Mutating a nanobody against a DUF2087 domain-containing protein from Dermabacter

Target sequence: MTATAHARNTDPHTSHEAAATVKVTRNRLALLTFIKTSMPRQFTDKQLVAAYTKAQGRPGVPEQAESGIRTRRKELADANLLHNIGTVRNGRRPEQLWEVAA

Starting nanobody, numbered sequentially along its chain: QVQLQESGGGLVQAGGSLRLSCAASGTIDSNSVMGWYRQAPGKEREFVATIFTDTLKEYADSVKGRFTISRDNAKNTVYLQMNSLKPEDTAVYYCAVYMLRRGRVPPLEEYWGQGTQVTVSS

Folding the sequences together gives this model.
């Protein structure tokens, strides 16, 4: 049988660390895809969190806590998949403005 | 459907090197994540490495500095260069691909290969 193992990992032994790494990888990919398909071209973390939280639970939008969304966004920016393009003032504190790098 | 075929495993002396390859057939999204996991007999499957882009790679602590992951998007292939091999690296190595397909059900897809044996003798 050379067929791929389908769907979710059903192996009898997967370490907690390996499972957590898979979950983070899945969530980061889901967030980038959501940004590319469902966010305005330019956005803040507040806008991203609000939009993602409203949509999560739909296919391809797994639940992520607000802190997880912010962490995944930072990881994408650190990898140059998102660029900081300045700040905007939407209240008392300025917010960083992000866009997809290409 | 995506099928994954690992190759490059084998028997090698401690301190030696091997290069694993995993070719994906079918359509792979450019926003996919590819990776390697391993499992020794009687042990849990453990993370080895993943790659999204050249600037977003992750490694297990046990392989940092010795293993290098890379990918060739034109060939839909991920590689694992394994240097300074130790007997503790003996395991079946599995290739994995994760991708999100918009408009599909399920939209988040996870594919695994059948594995390739790596045996490091002392």
């Amino acid at each position: 049988m050379t067929a791929t193992a389908h769907a979710r990992n059903t192996d009898p032994h997967t370490s907690h660390e390996a499972a957590a790494t898979v979950k983070v990888t899945r969530n980061r990919l889901a967030l980038l895809t959501f940004i590319k398909t469902s966010m305005p071209r330019q956005f803040t973390d507040k806008q991203l969190v609000a939009a993602y939280t409203k949509a999560q639970g739909r296919p391809g939008v797994p639940e992520q806590a607000e802190s997880g969304i912010r962490t995944r966004r930072k990881e994408l920016a650190d990898a140059n998949l998102l660029h900081n393009i300045g700040t905007v003032r939407n209240g008392r504190r300025p917010e960083q403005l992000w866009e997809v790098a290409a | 459907q995506v099928q994954l075929q690992e190759s490059g495993g084998g028997l090698v002396q401690a301190g030696g090197s091997l290069r694993l390859s995993c070719a994906a057939s079918g359509t792979i999204d450019s926003n996919s994540v590819m990776g390697w996991y391993r499992q020794a007999p009687g042990k849990e499957r453990e993370f080895v490495a993943t790659i999204f882009t050249d600037t977003l790679k992750e490694y297990a602590d046990s392989v940092k500095g010795r293993f290098t992951i890379s990918r060739d998007n034109a060939k839909n292939t991920v590689y694992l260069q394994m240097n300074s091999l130790k007997p503790e690296d003996t395991a079946v190595y599995y290739c994995a691909v994760y991708m999100l397909r918009r408009g599909r059900v399920p939209p988040l897809e996870e594919y695994w290969g059948q594995g390739t044996q790596v045996t490091v003798s002392s």

All structures and binding outcomes here were predicted from models of the complex, and none was measured.

The first variant, T55->M + E110->G, gave a predicted loss against the starting design. In CDR2, T55 had donated a hydrogen bond to the backbone of target A79, while E110 in CDR3 had only grazed target V22. Methionine lacks the hydroxyl for that bond and glycine loosens a backbone, so either could have contributed. The variant could not be placed reliably on the target, and the starting design remained the current lead.

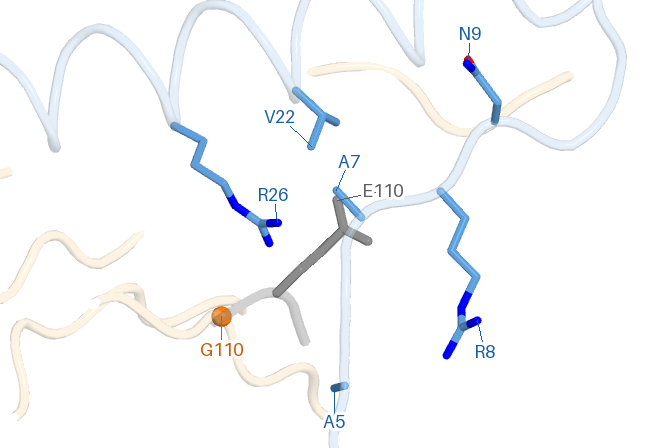
E110->G near target V22 and R26, with the old side chain in gray, the new one in orange and target residues in blue. The close-ups each come from a single predicted structure, whose polar contacts are dashed; the text follows the consensus of the predictions, so the two can differ.

Y111->V left predicted affinity essentially unchanged. Neither side chain at this CDR3 position held a consistent contact, which probably explains the tolerance. Framework F47 picked up target E17, but the mutation was not kept.

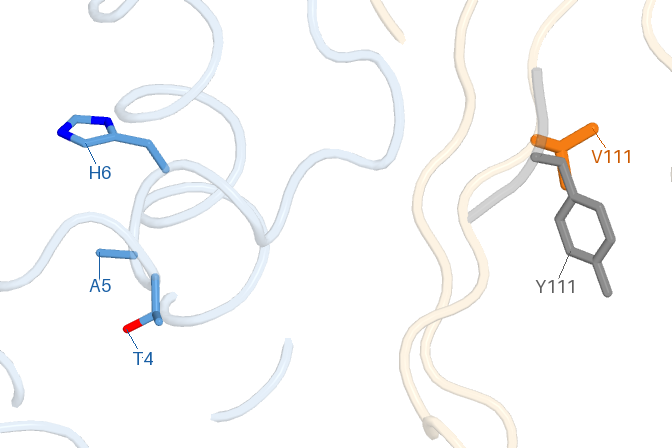
Y111->V beside target T4, A5 and H6.

With T53->S + L108->F, the modelled interface improved. Position 53 in CDR2 lay against target L81 either way. In CDR3, L108 had rested on target R26, whereas F108 also reached target A30, G60 and P62. A broad ring suits the flat surfaces of glycine and proline, making it the likelier cause, although binder F52 also gained target R28 and L76. This variant became the current lead.

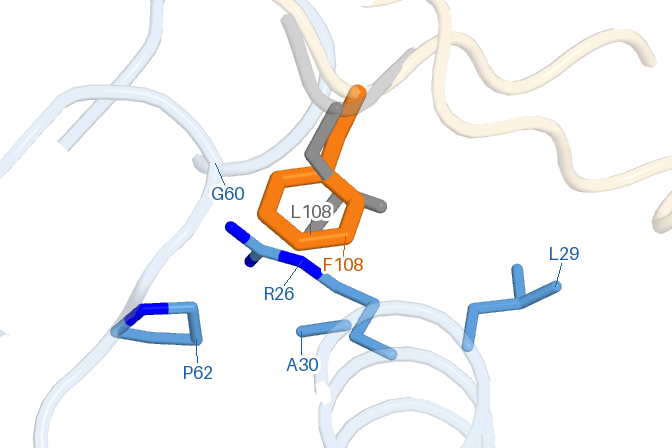
L108->F among target R26, A30, G60 and P62.

F52->D + F108->V brought a large predicted loss, and the model settled on no dependable binding mode. F52 in CDR2 had covered target R28, L29, L32, L76 and L81. Aspartate would put a charge against this leucine-rich patch, and valine probably could not span the surface under F108. Both mutations were discarded.

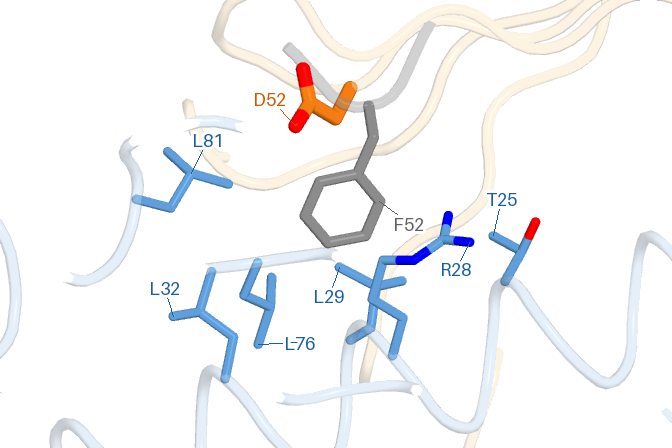
F52->D, laid onto the earlier design's pose, with target R28, L29, L32, L76 and L81.

F52->Y + L100->T + F108->Q also came out far behind in the prediction. L100 in CDR3 had lain across target L29, A30 and T33, so all three mutations brought polar groups into largely nonpolar contacts. Burying such groups without partners is costly, but with no reliable complex their separate effects were unknown.

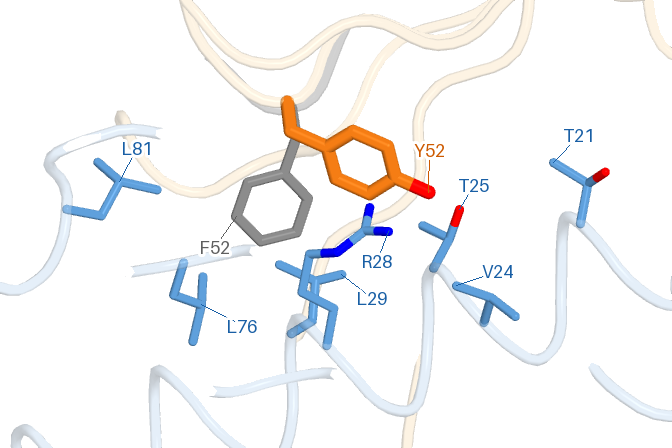
F52->Y, laid onto the earlier design's pose, near target T25, R28, L29 and L81.

Predicted affinity was much lower for L56->N + Y98->T + E110->L. L56 in CDR2 had leaned on target R28 and A79, Y98 in CDR3 had covered target V22 and T25, and E110 had brushed target A5. The variant's placement was uncertain. Smaller polar residues at 56 and 98 plausibly surrendered useful packing, though the change at 110 could also have mattered.

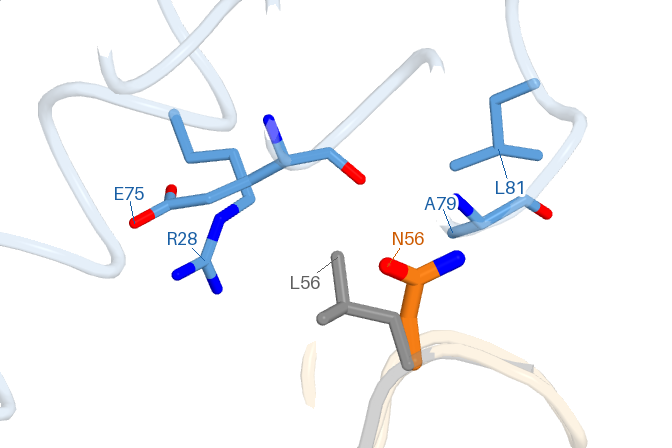
L56->N, laid onto the earlier design's pose, near target R28, E75, A79 and L81.

The modelled interface deteriorated with N31->I + F52->L. In CDR1, the hydrogen bond from N31 to target K36 gave way to a nonpolar contact with the same lysine. L52 only skimmed target L29 and L81, where phenylalanine had covered the whole leucine patch. Binder L100 gained target G60, but this apparently did not compensate, and the current lead stood.

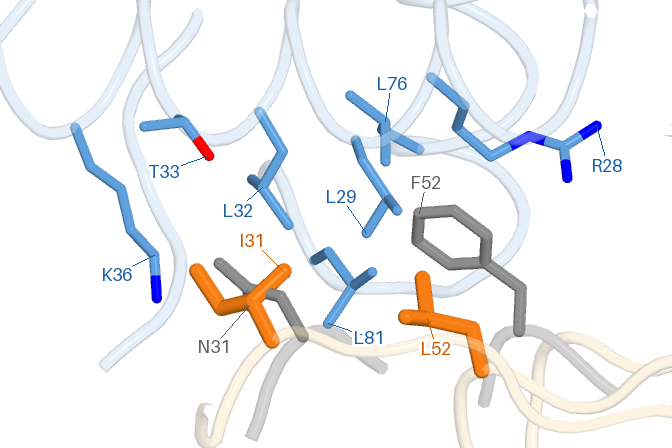
N31->I + F52->L with target L29, L32, K36 and L81.

S53->N alone caused a large predicted loss. Serine had sat against target L81, as had threonine before it, whereas the asparagine variant had no dependable placement. The site seemed to accept a small hydroxyl-bearing residue but not a longer, more polar amide.

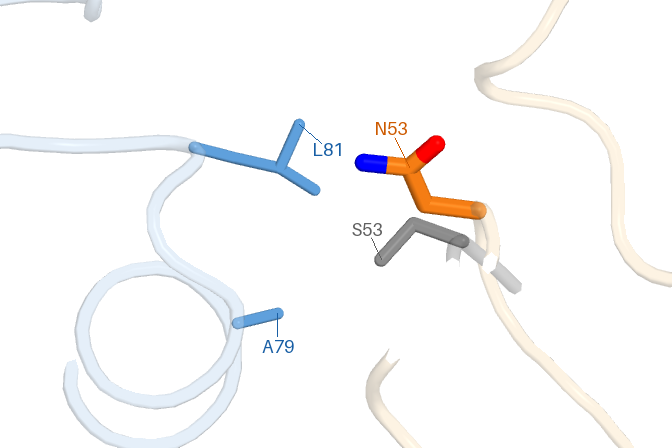
S53->N beside target A79 and L81.

F52->H + S53->T + R102->L produced a predicted gain. H52 made only light contact with target L29 and L32, and the restored T53 stayed against target L81. In CDR3, R102 had contacted target T33 and T37 and hydrogen-bonded to the latter, while L102 kept only T33. These sparser contacts did not explain the gain, and no single mutation could be credited. All three were carried into the current lead.

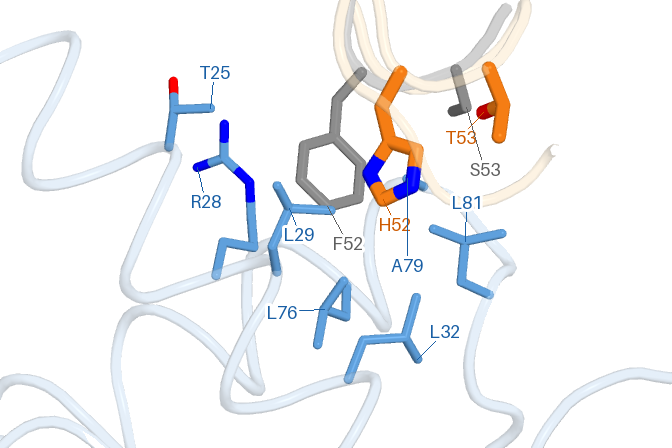
F52->H + S53->T with target L29, L32, L76, A79 and L81.

Predicted affinity fell sharply with H52->V. Valine lost even the light touch of histidine on target L29 and L32. Binder T53 also left target L81 and Y98 left target T25, although N31 bonded to target K36 and L100 reached target G60. Histidine therefore seemed to matter more than its own contacts implied, perhaps because its ring supported the neighbouring packing.

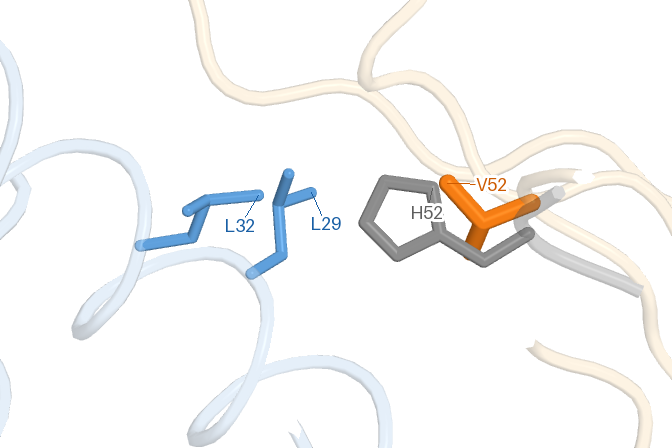
H52->V facing target L29 and L32.

For N31->F + L100->T, the prediction was a large loss, without a trustworthy complex. N31 had lain at the fringe of target L29, L32 and T33, where a phenyl ring might have been crowded. Threonine at 100 again shortened the side chain covering target L29, A30 and T33, though that mutation was never tested alone.

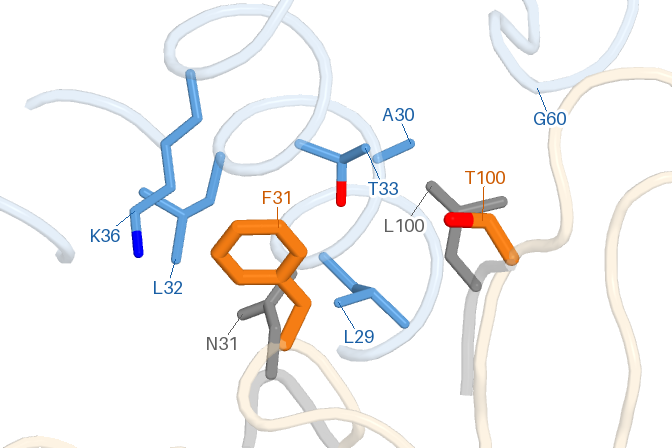
N31->F + L100->T around target L29, A30, L32 and T33.

N31->I + V33->I + T55->V finished far behind the current lead in the prediction. I31 settled against target L29 and binder H52 gained target R28, but I33 in CDR1 kept only target T25, where valine had also reached L29. V55 barely met target A79. Valine resembles threonine in shape but lacks its hydroxyl, so the lost backbone hydrogen bond was one plausible cause.

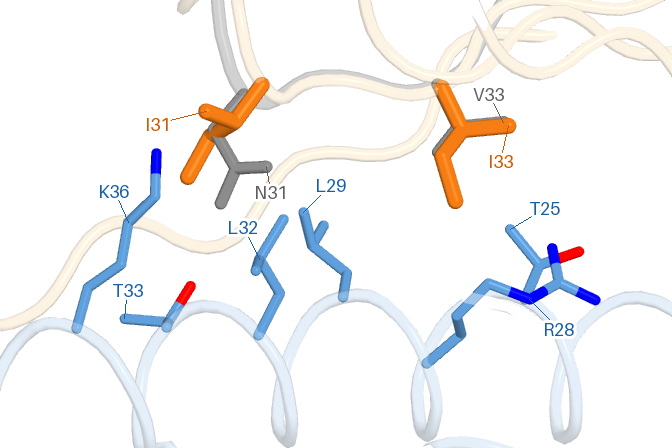
N31->I + V33->I near target T25, L29, L32 and K36.

The modelled interface deteriorated badly with H52->R + T55->K, and no binding mode was well defined. Long, positive side chains replaced the ring beside target L29 and L32 and the hydroxyl bonded to target A79. They probably suited neither the leucines nor the nearby positive charge of target R28.

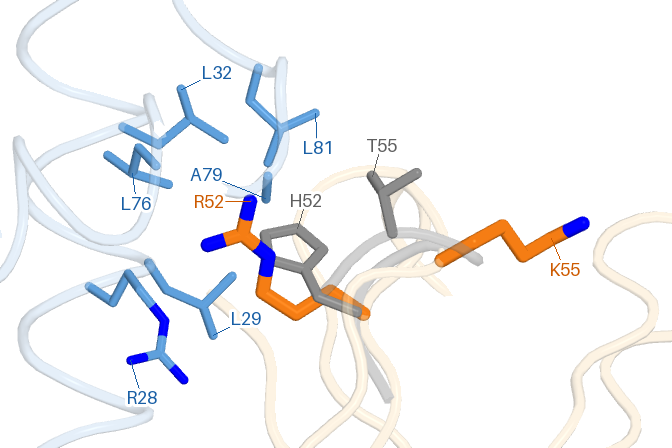
H52->R + T55->K, laid onto the earlier design's pose, with target R28, L29, A79 and L81.

P107->L made no appreciable difference to predicted affinity. The CDR3 proline had rested on target P59 and G60, and leucine held no lasting contact. However, binder V105 and P106 took up target P59, while L100 traded target A30 for G60. The loop apparently compensated, and the current lead kept its proline.

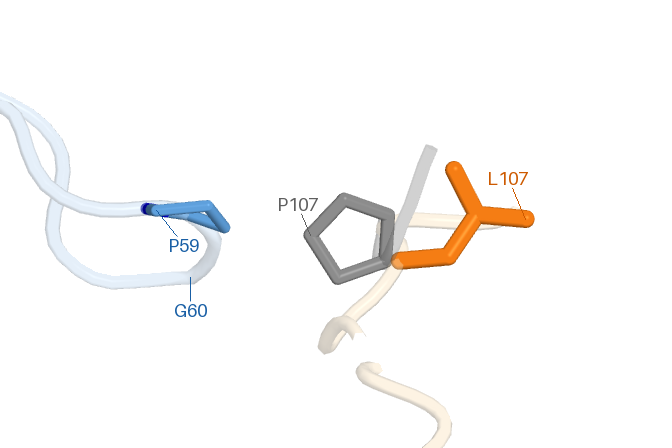
P107->L beside target P59 and G60.

Y98->F came out ahead in the prediction and became the current lead. Both rings covered target V22 and T25, so the mutation preserved the packing while removing a hydroxyl that may have been costly to bury. Framework Y37 also formed a hydrogen bond to target T21, which could have contributed.

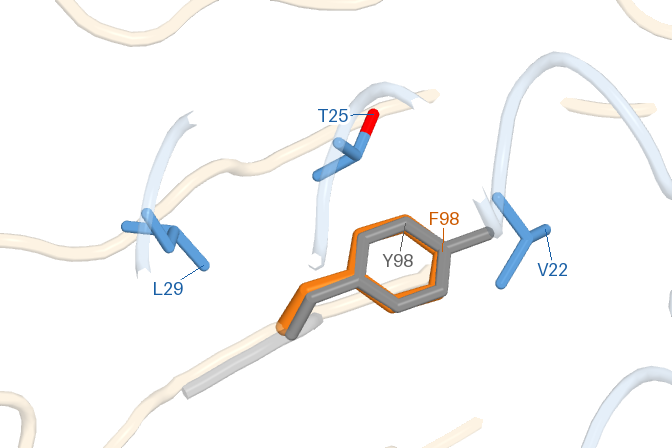
Y98->F against target V22, T25 and L29.

E110->P led to a large predicted loss. Proline sat more firmly on target V22 than glutamate had, and binder N31 and L100 gained target K36 and G60, respectively. Yet binder V33 lost target L29, T53 lost target L81 and L56 lost target R28. Proline restricts the backbone, and it may have shifted the nanobody enough to loosen these distant contacts.

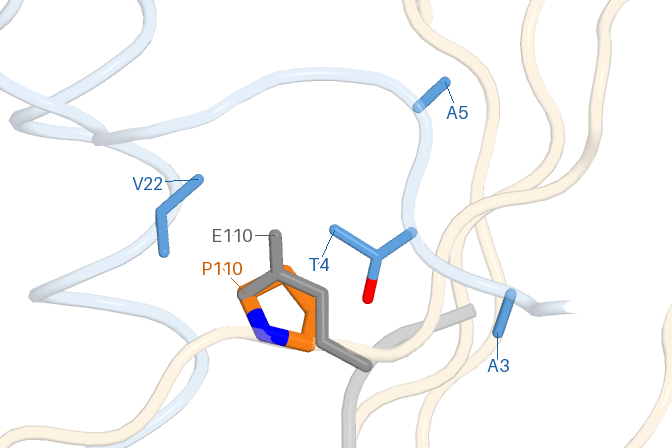
E110->P near target A5 and V22.

The best design overall was thus the Y98->F variant, which differed from the start by F52->H + Y98->F + R102->L + L108->F. Its interface was modelled with confidence, and it came out far ahead of the starting nanobody in the prediction.

Final sequence: QVQLQESGGGLVQAGGSLRLSCAASGTIDSNSVMGWYRQAPGKEREFVATIHTDTLKEYADSVKGRFTISRDNAKNTVYLQMNSLKPEDTAVYYCAVFMLRLGRVPPFEEYWGQGTQVTVSS

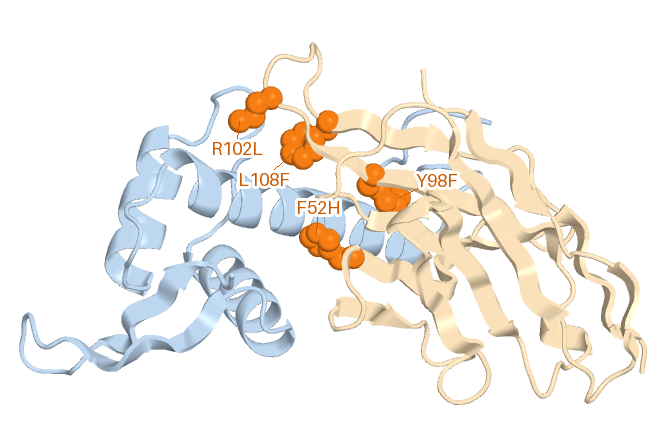
The final complex, with the target pale blue, the binder pale orange and side chains that differ from the start as orange spheres.

The predictions favor a binder that covers the target's helical surface from V22 to T33 with nonpolar CDR side chains: phenylalanine at 98, valine at 33 and leucine at 100, with leucine at 102 alongside and phenylalanine at 108 bridging to the target's G60 and P62 loop. In CDR2 they favor histidine or phenylalanine at 52, threonine or serine at 53, a threonine at 55 that bonds to the backbone of target A79, and leucine at 56. Several of these preferences rest on combined mutations.

The final model also relied on positions that were never varied. Binder E58 formed a salt bridge with target R28, framework Y37 and F47 lay against target A18 and T21, and the backbone of framework R45 bonded to target H13 and S15. Positions 107 and 111 each tolerated a substitution. The predictions argue most directly against valine at 52, asparagine at 53 and proline at 110, and more tentatively against putting charged or smaller polar side chains into the nonpolar contacts.